Client: The target is an IclR family transcriptional regulator from Actinomycetes.

Target sequence: MADGNNRGRTVERALDIVDYVSTVRSPVKLSQISRETGLHLATTQRLATTLVQRGYLRATDVGYTVGPSVLSLARAFTLQDRLSVVSFPVLQGLTDATGLTSSIYVRTGNTRVLTCRVEAPHPMRYQLPIGHRLELTRGSGKVLLAFLPAADYEEALAGFSTQTLADGREQTPADLEREVESIRRQGFYLSVSERHHGAVSLAAPIRTPEGDVSGAVNIVAHDDTLSGDEMMKLRPQLMSAARSISEQM

Starting minibinder sequence: SDELDELSDRLFERFFQAFREFIRRQVINALAAGASLEKIAEILELYQGMLNIKPAYYEWRGITEEFGD

Consultant: All structures and binding outcomes here are computational predictions, and none has been measured.

Client: The first variant changes binder Gln17 to Val, Ile40 to Leu, Gln48 to Leu and Ile63 to Phe. Gln17 hydrogen-bonds to target Pro121, Gln48 to target Thr78 and Thr115. Ile40 contacts target Val85 and Pro89, and Ile63 grazes target Arg125 and Tyr126. If built, would it beat its parent, the starting design?

Consultant: Probably not; they're predicted to be even, so the parent stays. Those hydrogen bonds go, while Leu48 meets target Cys116 and Ile130, and Phe63 rests against target Arg125 and Tyr126. New packing may offset the losses.

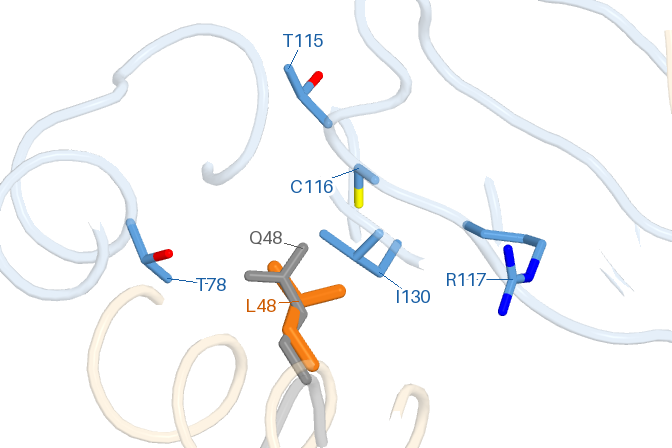
Binder Gln48 to Leu, with the old side chain gray, the new one orange, and target residues including Thr78, Thr115 and Ile130 blue. In every panel, a dashed line is a polar contact in that particular model; some don't hold up in repeat predictions, and the text doesn't count them.

Client: Next come Ile40 to Val, Lys54 to Glu, Tyr58 to Thr and Ile63 to Met. In the binder's second helix, Lys54 bonds to the target's Met124 backbone, and Tyr58 lies against target Arg125 and Tyr126. Does this strengthen the hold?

Consultant: No, predicted binding gets far weaker. No reliable bound arrangement emerges, so contacts can't assign blame.

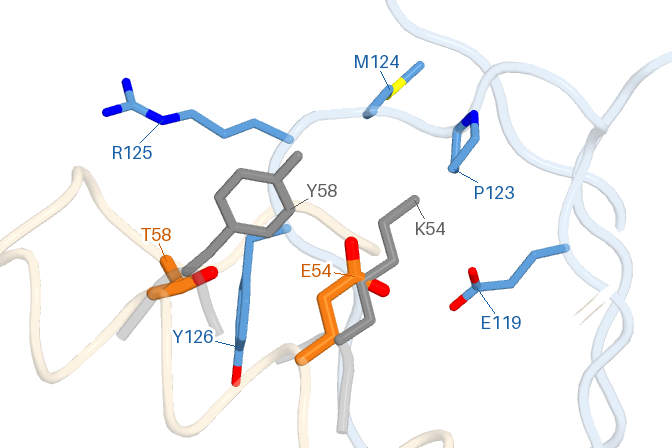
Binder Lys54 to Glu and Tyr58 to Thr, near target Glu119, Arg125 and Tyr126.

Client: Take Ile23 to Val, Lys54 to Gln, Glu59 to Asp and Phe67 to Ile. Ile23 touches target Phe88, Glu59 engages target Arg25 and Tyr126, and Phe67, in the binder's tail, nestles among target Met124, His196, Ala199, Ala221 and His222. Is this a poorer binder?

Consultant: Yes, far poorer in the prediction, with no trustworthy placement. Losing the ring at 67 could leave that pocket underfilled, but nothing isolates it.

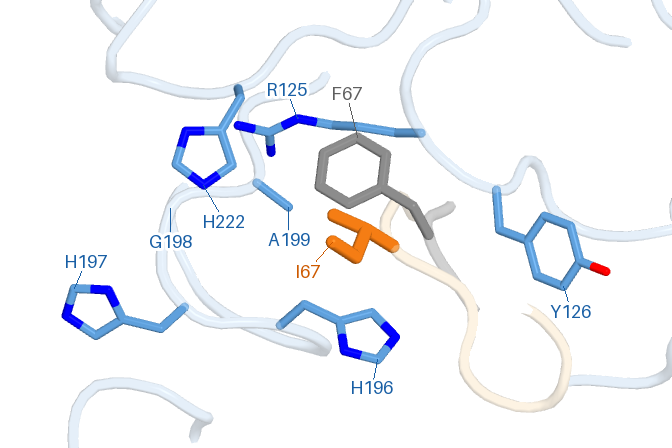
Binder Phe67 to Ile, near target His196, Ala199 and His222.

Client: Will the target be bound less tightly after Lys54 to Glu alone? The lysine contacts target Met124 and Arg125.

Consultant: Yes, far less tightly, the prediction says. There is no dependable complex to inspect, but nearby target Glu119 plausibly repels the acid. This substitution could by itself account for the second variant's result.

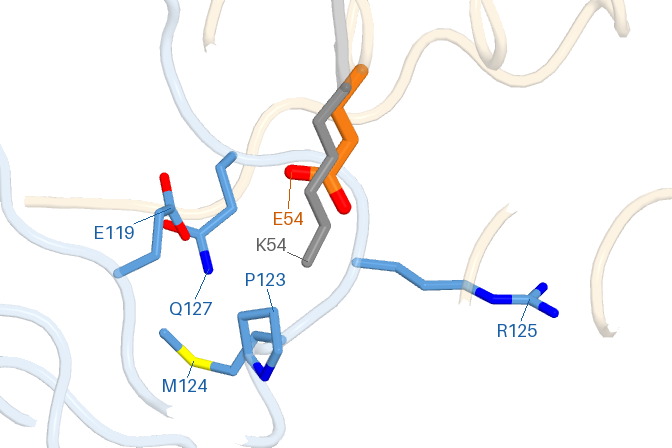
Binder Lys54 to Glu, near target Glu119, Met124 and Arg125.

Client: Consider Phe16 to His, Lys54 to Tyr, Arg61 to Trp and Phe67 to Ser. Phe16 leans on target Glu119, and Arg61 sits near the like charge of target Arg125. Stronger binder, weaker binder or no change?

Consultant: A much weaker binder, as computed, with no convincing placement. A small polar serine probably suits Phe67's pocket badly, though the other substitutions may contribute.

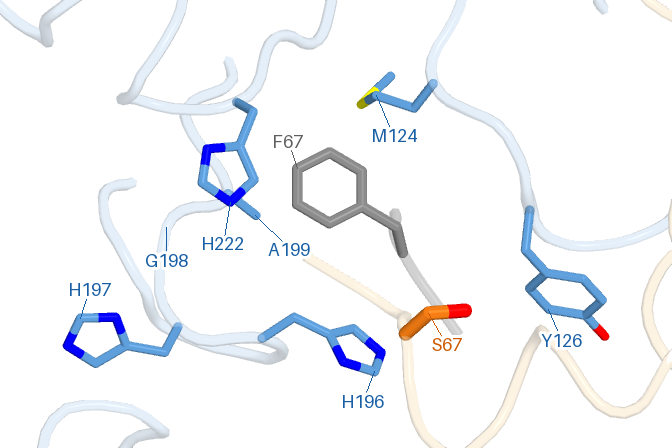
Binder Phe67 to Ser, overlaid on the parent's pose, near target Met124, His196 and His222.

Client: Now Phe16 to Asp, Tyr47 to Val, Tyr58 to Gly and Glu59 to Asp. Tyr47, in the second helix, touches target Phe88 and Val118 and bonds to the target's Glu119 backbone. Would this variant beat the parent?

Consultant: Probably not; it's predicted to fall far short, and its position on the target is uncertain. Removing three aromatic side chains likely strips away much of the packing.

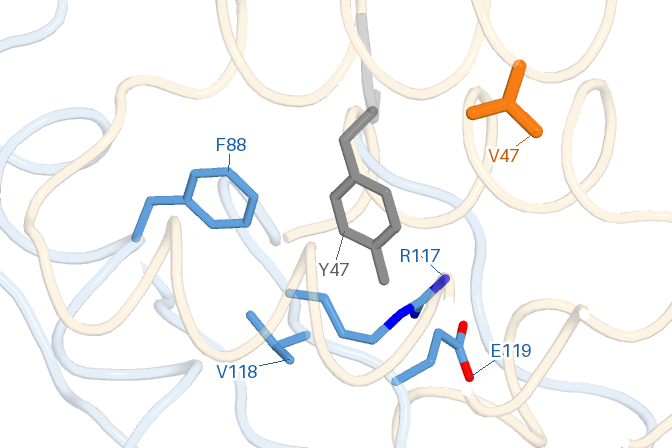
Binder Tyr47 to Val, overlaid on the parent's pose, near target Phe88, Val118 and Glu119.

Client: Leu31, in the binder's first helix, just brushes target Pro89. Does Leu31 to Gln strengthen the hold?

Consultant: Yes, predicted binding strengthens, and this becomes the parent. Gln31 still only brushes that proline, but binder Leu37 gains contact with target Val86, and binder Lys54 a salt bridge with target Glu119. A polar residue may suit this edge, though the local contacts don't explain the gain.

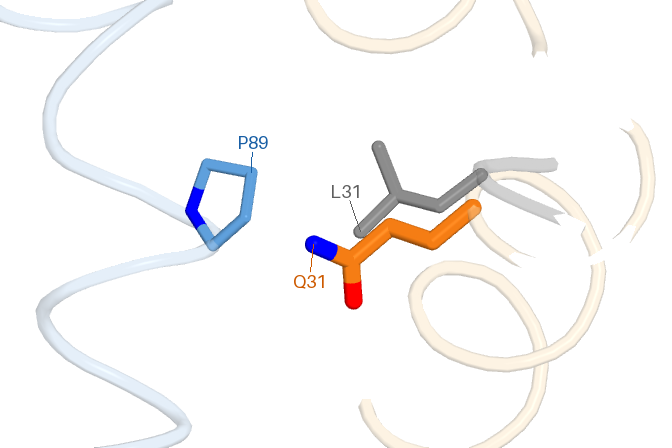
Binder Leu31 to Gln, beside target Pro89.

Client: Binder Glu59 lies against target Tyr126 and hydrogen-bonds to it. Is the Glu59 to Arg variant a poorer binder?

Consultant: No, it's modelled as equivalent, and the parent stays. Arg59 gives up the tyrosine and only skims target Arg25. New contacts elsewhere, such as binder Glu66 with target His132, may compensate, so Glu59 seems dispensable.

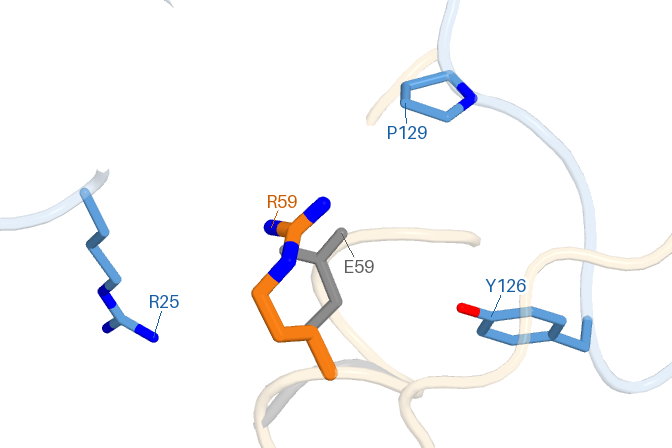
Binder Glu59 to Arg, near target Arg25, Tyr126 and Pro129.

Client: Pro55, within the binder's second helix, rests on target Tyr126 and Pro129. Will the target be bound less tightly after Pro55 to Asp?

Consultant: No, more tightly by prediction, so Asp55 is carried forward. It makes only glancing contacts, including with target Arg117, and binder Asn52 loses its grip on target Pro129 and Ile130. The contacts offer little explanation; removing a helix-straining proline or placing an acid near that arginine might help.

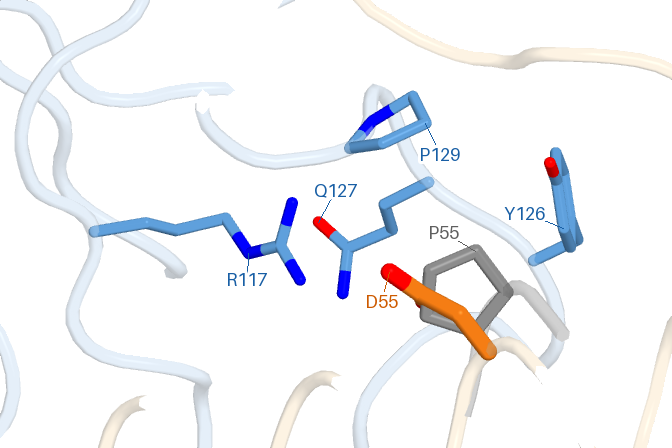
Binder Pro55 to Asp, near target Arg117, Tyr126 and Pro129.

Client: Binder Tyr47 touches target Phe88, Val118 and Glu119. Where does Tyr47 to Phe belong: stronger, weaker or no change?

Consultant: Weaker, according to the prediction. The ring keeps target Phe88 but loses Val118 and the bond to the Glu119 backbone. Since only the hydroxyl is removed, it probably anchors the ring through that bond.

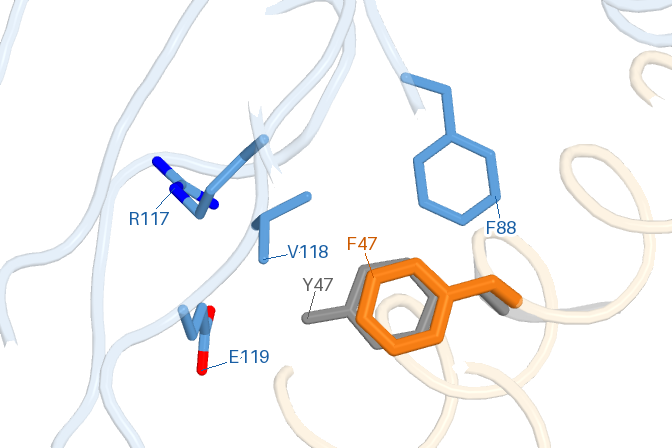
Binder Tyr47 to Phe, near target Phe88, Val118 and Glu119.

Client: On the same helix, Ala41 touches target Leu79 and Val85, and Leu51 touches target Glu119. Would Ala41 to His with Leu51 to Asp beat the parent?

Consultant: Probably not; it's expected to fall far short. His41 keeps the same partners. Asp51 forms a salt bridge with target Arg117 but also sits near target Glu119. Repulsion and the cost of burying a charge may outweigh the bridge, although the bulkier histidine could share the blame.

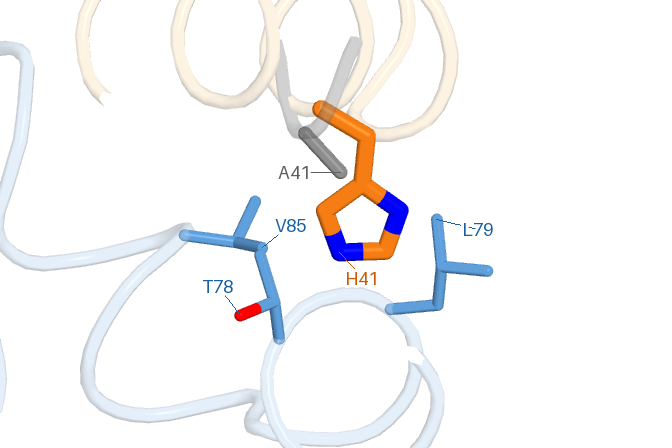
Binder Ala41 to His, near target Thr78, Leu79 and Val85.

Client: In the binder's tail, Ile63 now contacts target Arg125. Does Ile63 to Phe alone strengthen the hold?

Consultant: No, predicted binding stays roughly where it is, and the parent is kept. Phe63 meets the same arginine, so the larger ring apparently adds little.

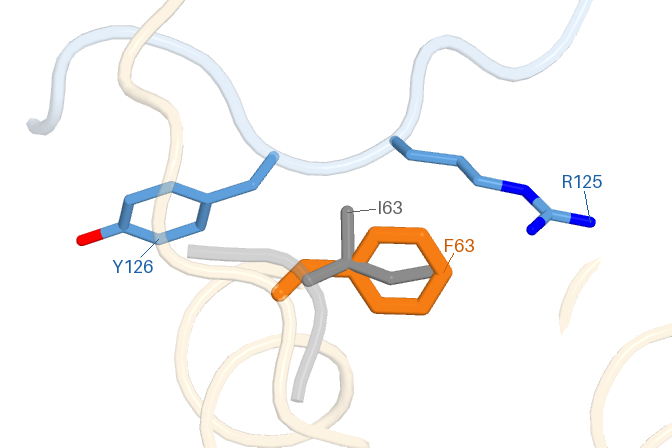
Binder Ile63 to Phe, near target Arg125 and Tyr126.

Client: Further along are Glu66 to Pro and Asp69 to Asn. Glu66 contacts target Tyr126 and His196, while Asp69 hydrogen-bonds to target Arg112, Ser140, Ser191 and Ser201. Is this a poorer binder?

Consultant: No, it's predicted to be better, and it becomes the parent. Pro66 lies along target Tyr126 through Pro129, and Asn69 bonds to the backbones of target Ser191, Glu194, Arg195 and Ala199. Proline may stiffen the tail, and an amide can donate hydrogen bonds that a carboxylate cannot. This pair doesn't separate their contributions.

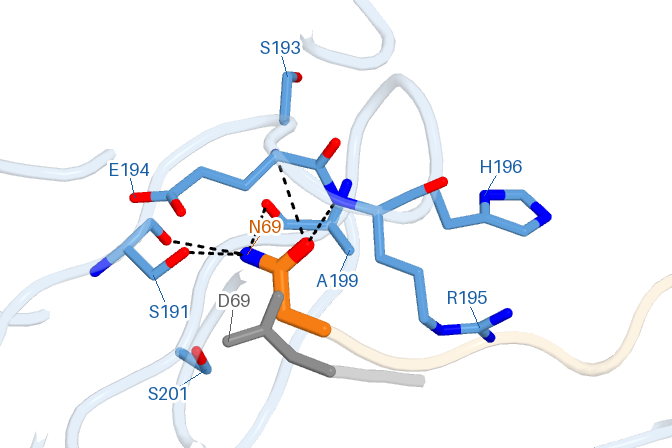
Binder Asp69 to Asn, near target Ser191, Glu194, Arg195 and Ala199.

Client: Next are Leu4 to Glu, Glu42 to Arg, Lys54 to Gln and Ile63 to Phe. Leu4 and Glu42 have no lasting target contact. Lys54 pairs with target Glu119 and bonds to the target's Arg125 backbone, and Ile63 touches target Arg125 and Tyr126. Will the target be bound less tightly?

Consultant: No, more tightly as modelled, and all four are kept. Gln54 hydrogen-bonds to target Glu119, which gains a salt bridge with binder Arg20. Phe63 keeps the same partners, and Glu4 and Arg42 remain off the interface. No substitution earns sole credit, but position 54 evidently can do without a positive charge.

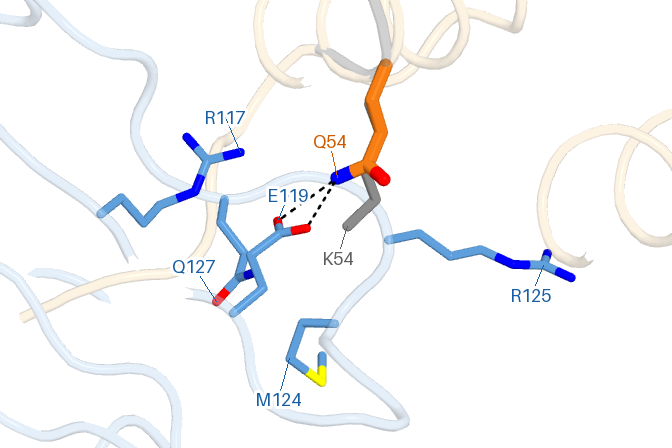
Binder Lys54 to Gln, near target Glu119, Met124 and Arg125.

Client: Consider Gln31 to Leu, Glu59 to Tyr, Thr64 to Pro and Asn69 to Asp. Gln31 touches target Pro89, Glu59 bonds to target Tyr126, Thr64 grazes it, and Asn69 holds its backbone partners. Stronger, weaker or no change?

Consultant: Weaker, by prediction. Leu31 keeps its contact, Tyr59 meets target Arg25 and Tyr126, and Pro64 has no steady partner. Asp69 bonds to the target's serines but loses the backbone bonds around target Glu194 and Arg195. Two substitutions reverse parts of earlier gains, which may explain the decline.

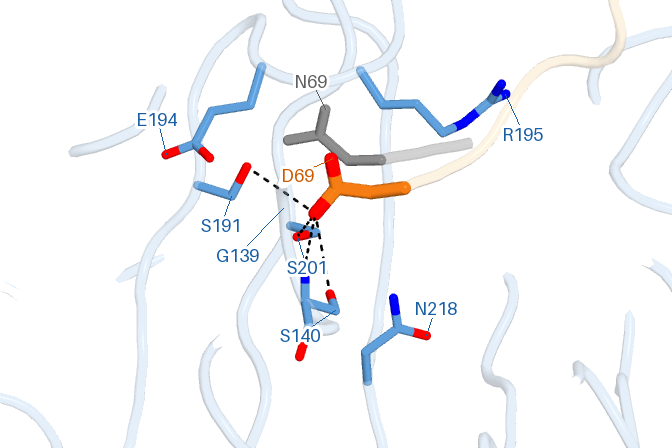
Binder Asn69 to Asp, near target Ser140, Ser191, Glu194 and Ser201.

Client: Arg20, in the binder's first helix, pairs with target Glu119, touches Pro123 and bonds to the Pro121 backbone. Would Arg20 to Leu beat the parent?

Consultant: Probably not; its predicted binding falls short. Leu20 still touches target Glu119 but can form neither the salt bridge nor the hydrogen bond, suggesting that packing alone is insufficient here.

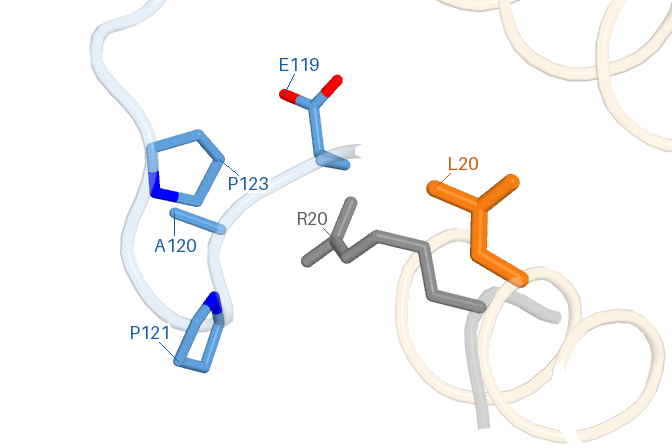
Binder Arg20 to Leu, near target Glu119, Pro121 and Pro123.

Client: Take Ile40 to Phe, Glu45 to Gln, Phe63 to Leu and Asn69 to Phe. Ile40 sits on target Val85 and Pro89, Glu45 pairs with target Arg75, and Phe63 and Asn69 make their tail contacts. Does this strengthen the hold?

Consultant: No, computed binding gets far weaker. Phe40 loses target Val85, Gln45 disengages, and Leu63 loses target Tyr126. Phe69 only skims target Leu128 and Arg195, with the hydrogen-bond network gone. Losing polar anchors at two separate sites probably contributes.

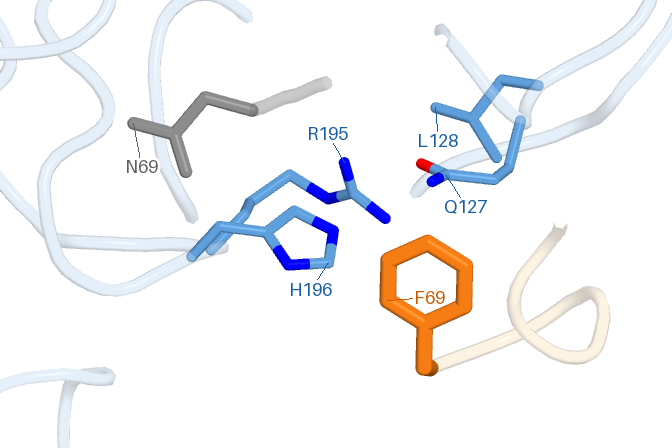
Binder Asn69 to Phe, with the parent overlaid on the variant's pose, near target Leu128, Arg195 and His196.

Client: Now Glu13 to Arg, Arg20 to Gln, Tyr47 to Glu and Tyr58 to Ile. Glu13 pairs with target Arg125 and Arg20 with target Glu119, while the tyrosines rest on target Phe88 and Tyr126, among others. Is this a poorer binder?

Consultant: Yes, it's predicted to be far poorer. Both salt bridges go, although Gln20 bonds to the target's Glu119 backbone and Ile58 stays in contact. Glu47 retains only target Phe88, putting a charge against a hydrophobic ring. These costs likely add up.

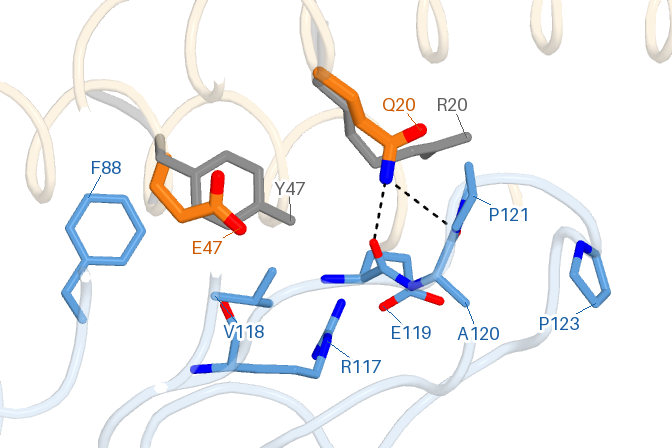
Binder Arg20 to Gln and Tyr47 to Glu, near target Phe88, Val118, Glu119 and Pro121.

Client: Which design comes out best overall?

Consultant: The one carrying Leu4 to Glu, Leu31 to Gln, Glu42 to Arg, Lys54 to Gln, Pro55 to Asp, Ile63 to Phe, Glu66 to Pro and Asp69 to Asn. It's predicted to bind far better than the start, with a confidently modelled interface.

Final sequence: SDEEDELSDRLFERFFQAFREFIRRQVINAQAAGASLEKIARILELYQGMLNIQDAYYEWRGFTEPFGN

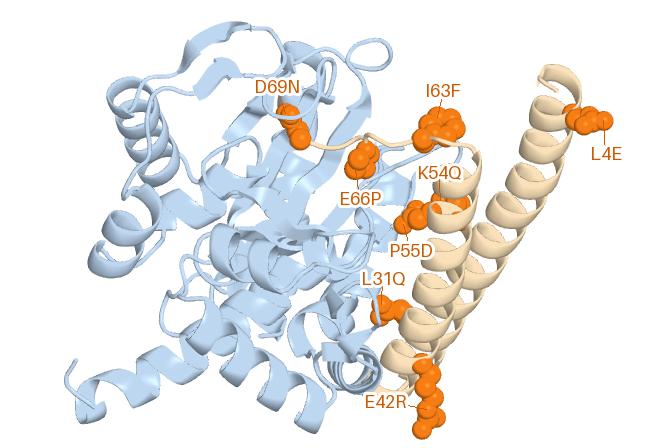
The final complex, with the target pale blue, the binder pale orange and side chains that differ from the start as orange spheres.

Client: What does this target want from a binder?

Consultant: The predictions favor a hydrophobic face, binder Ile23, Val27, Leu37, Ile40 and Leu44, over target Val85, Phe88 and Pro89, with polar Gln31 at its edge. Around target Glu119 they favor hydrogen-bond donors: binder Arg20, Tyr47 with its hydroxyl, and Gln or Lys at 54. Aspartate is preferred to proline at 55, and in the final model it pairs with target Arg117. Binder Glu13 and Glu45 likewise meet target Arg125 and Arg75.

Toward the tail, they favor binder Tyr58 and Pro66 against target Tyr126, aromatic Phe67 in the pocket by target His196, and Asn69 bonding to the target's backbone, though that evidence comes from combined substitutions. Binder positions 59 and 63 look tolerant. The predictions argue against an acid at 54, leucine at 20 and losing the hydroxyl at 47, and less certainly against acids at 47 or 51, a smaller residue at 67 or a bulky hydrophobic one at 69.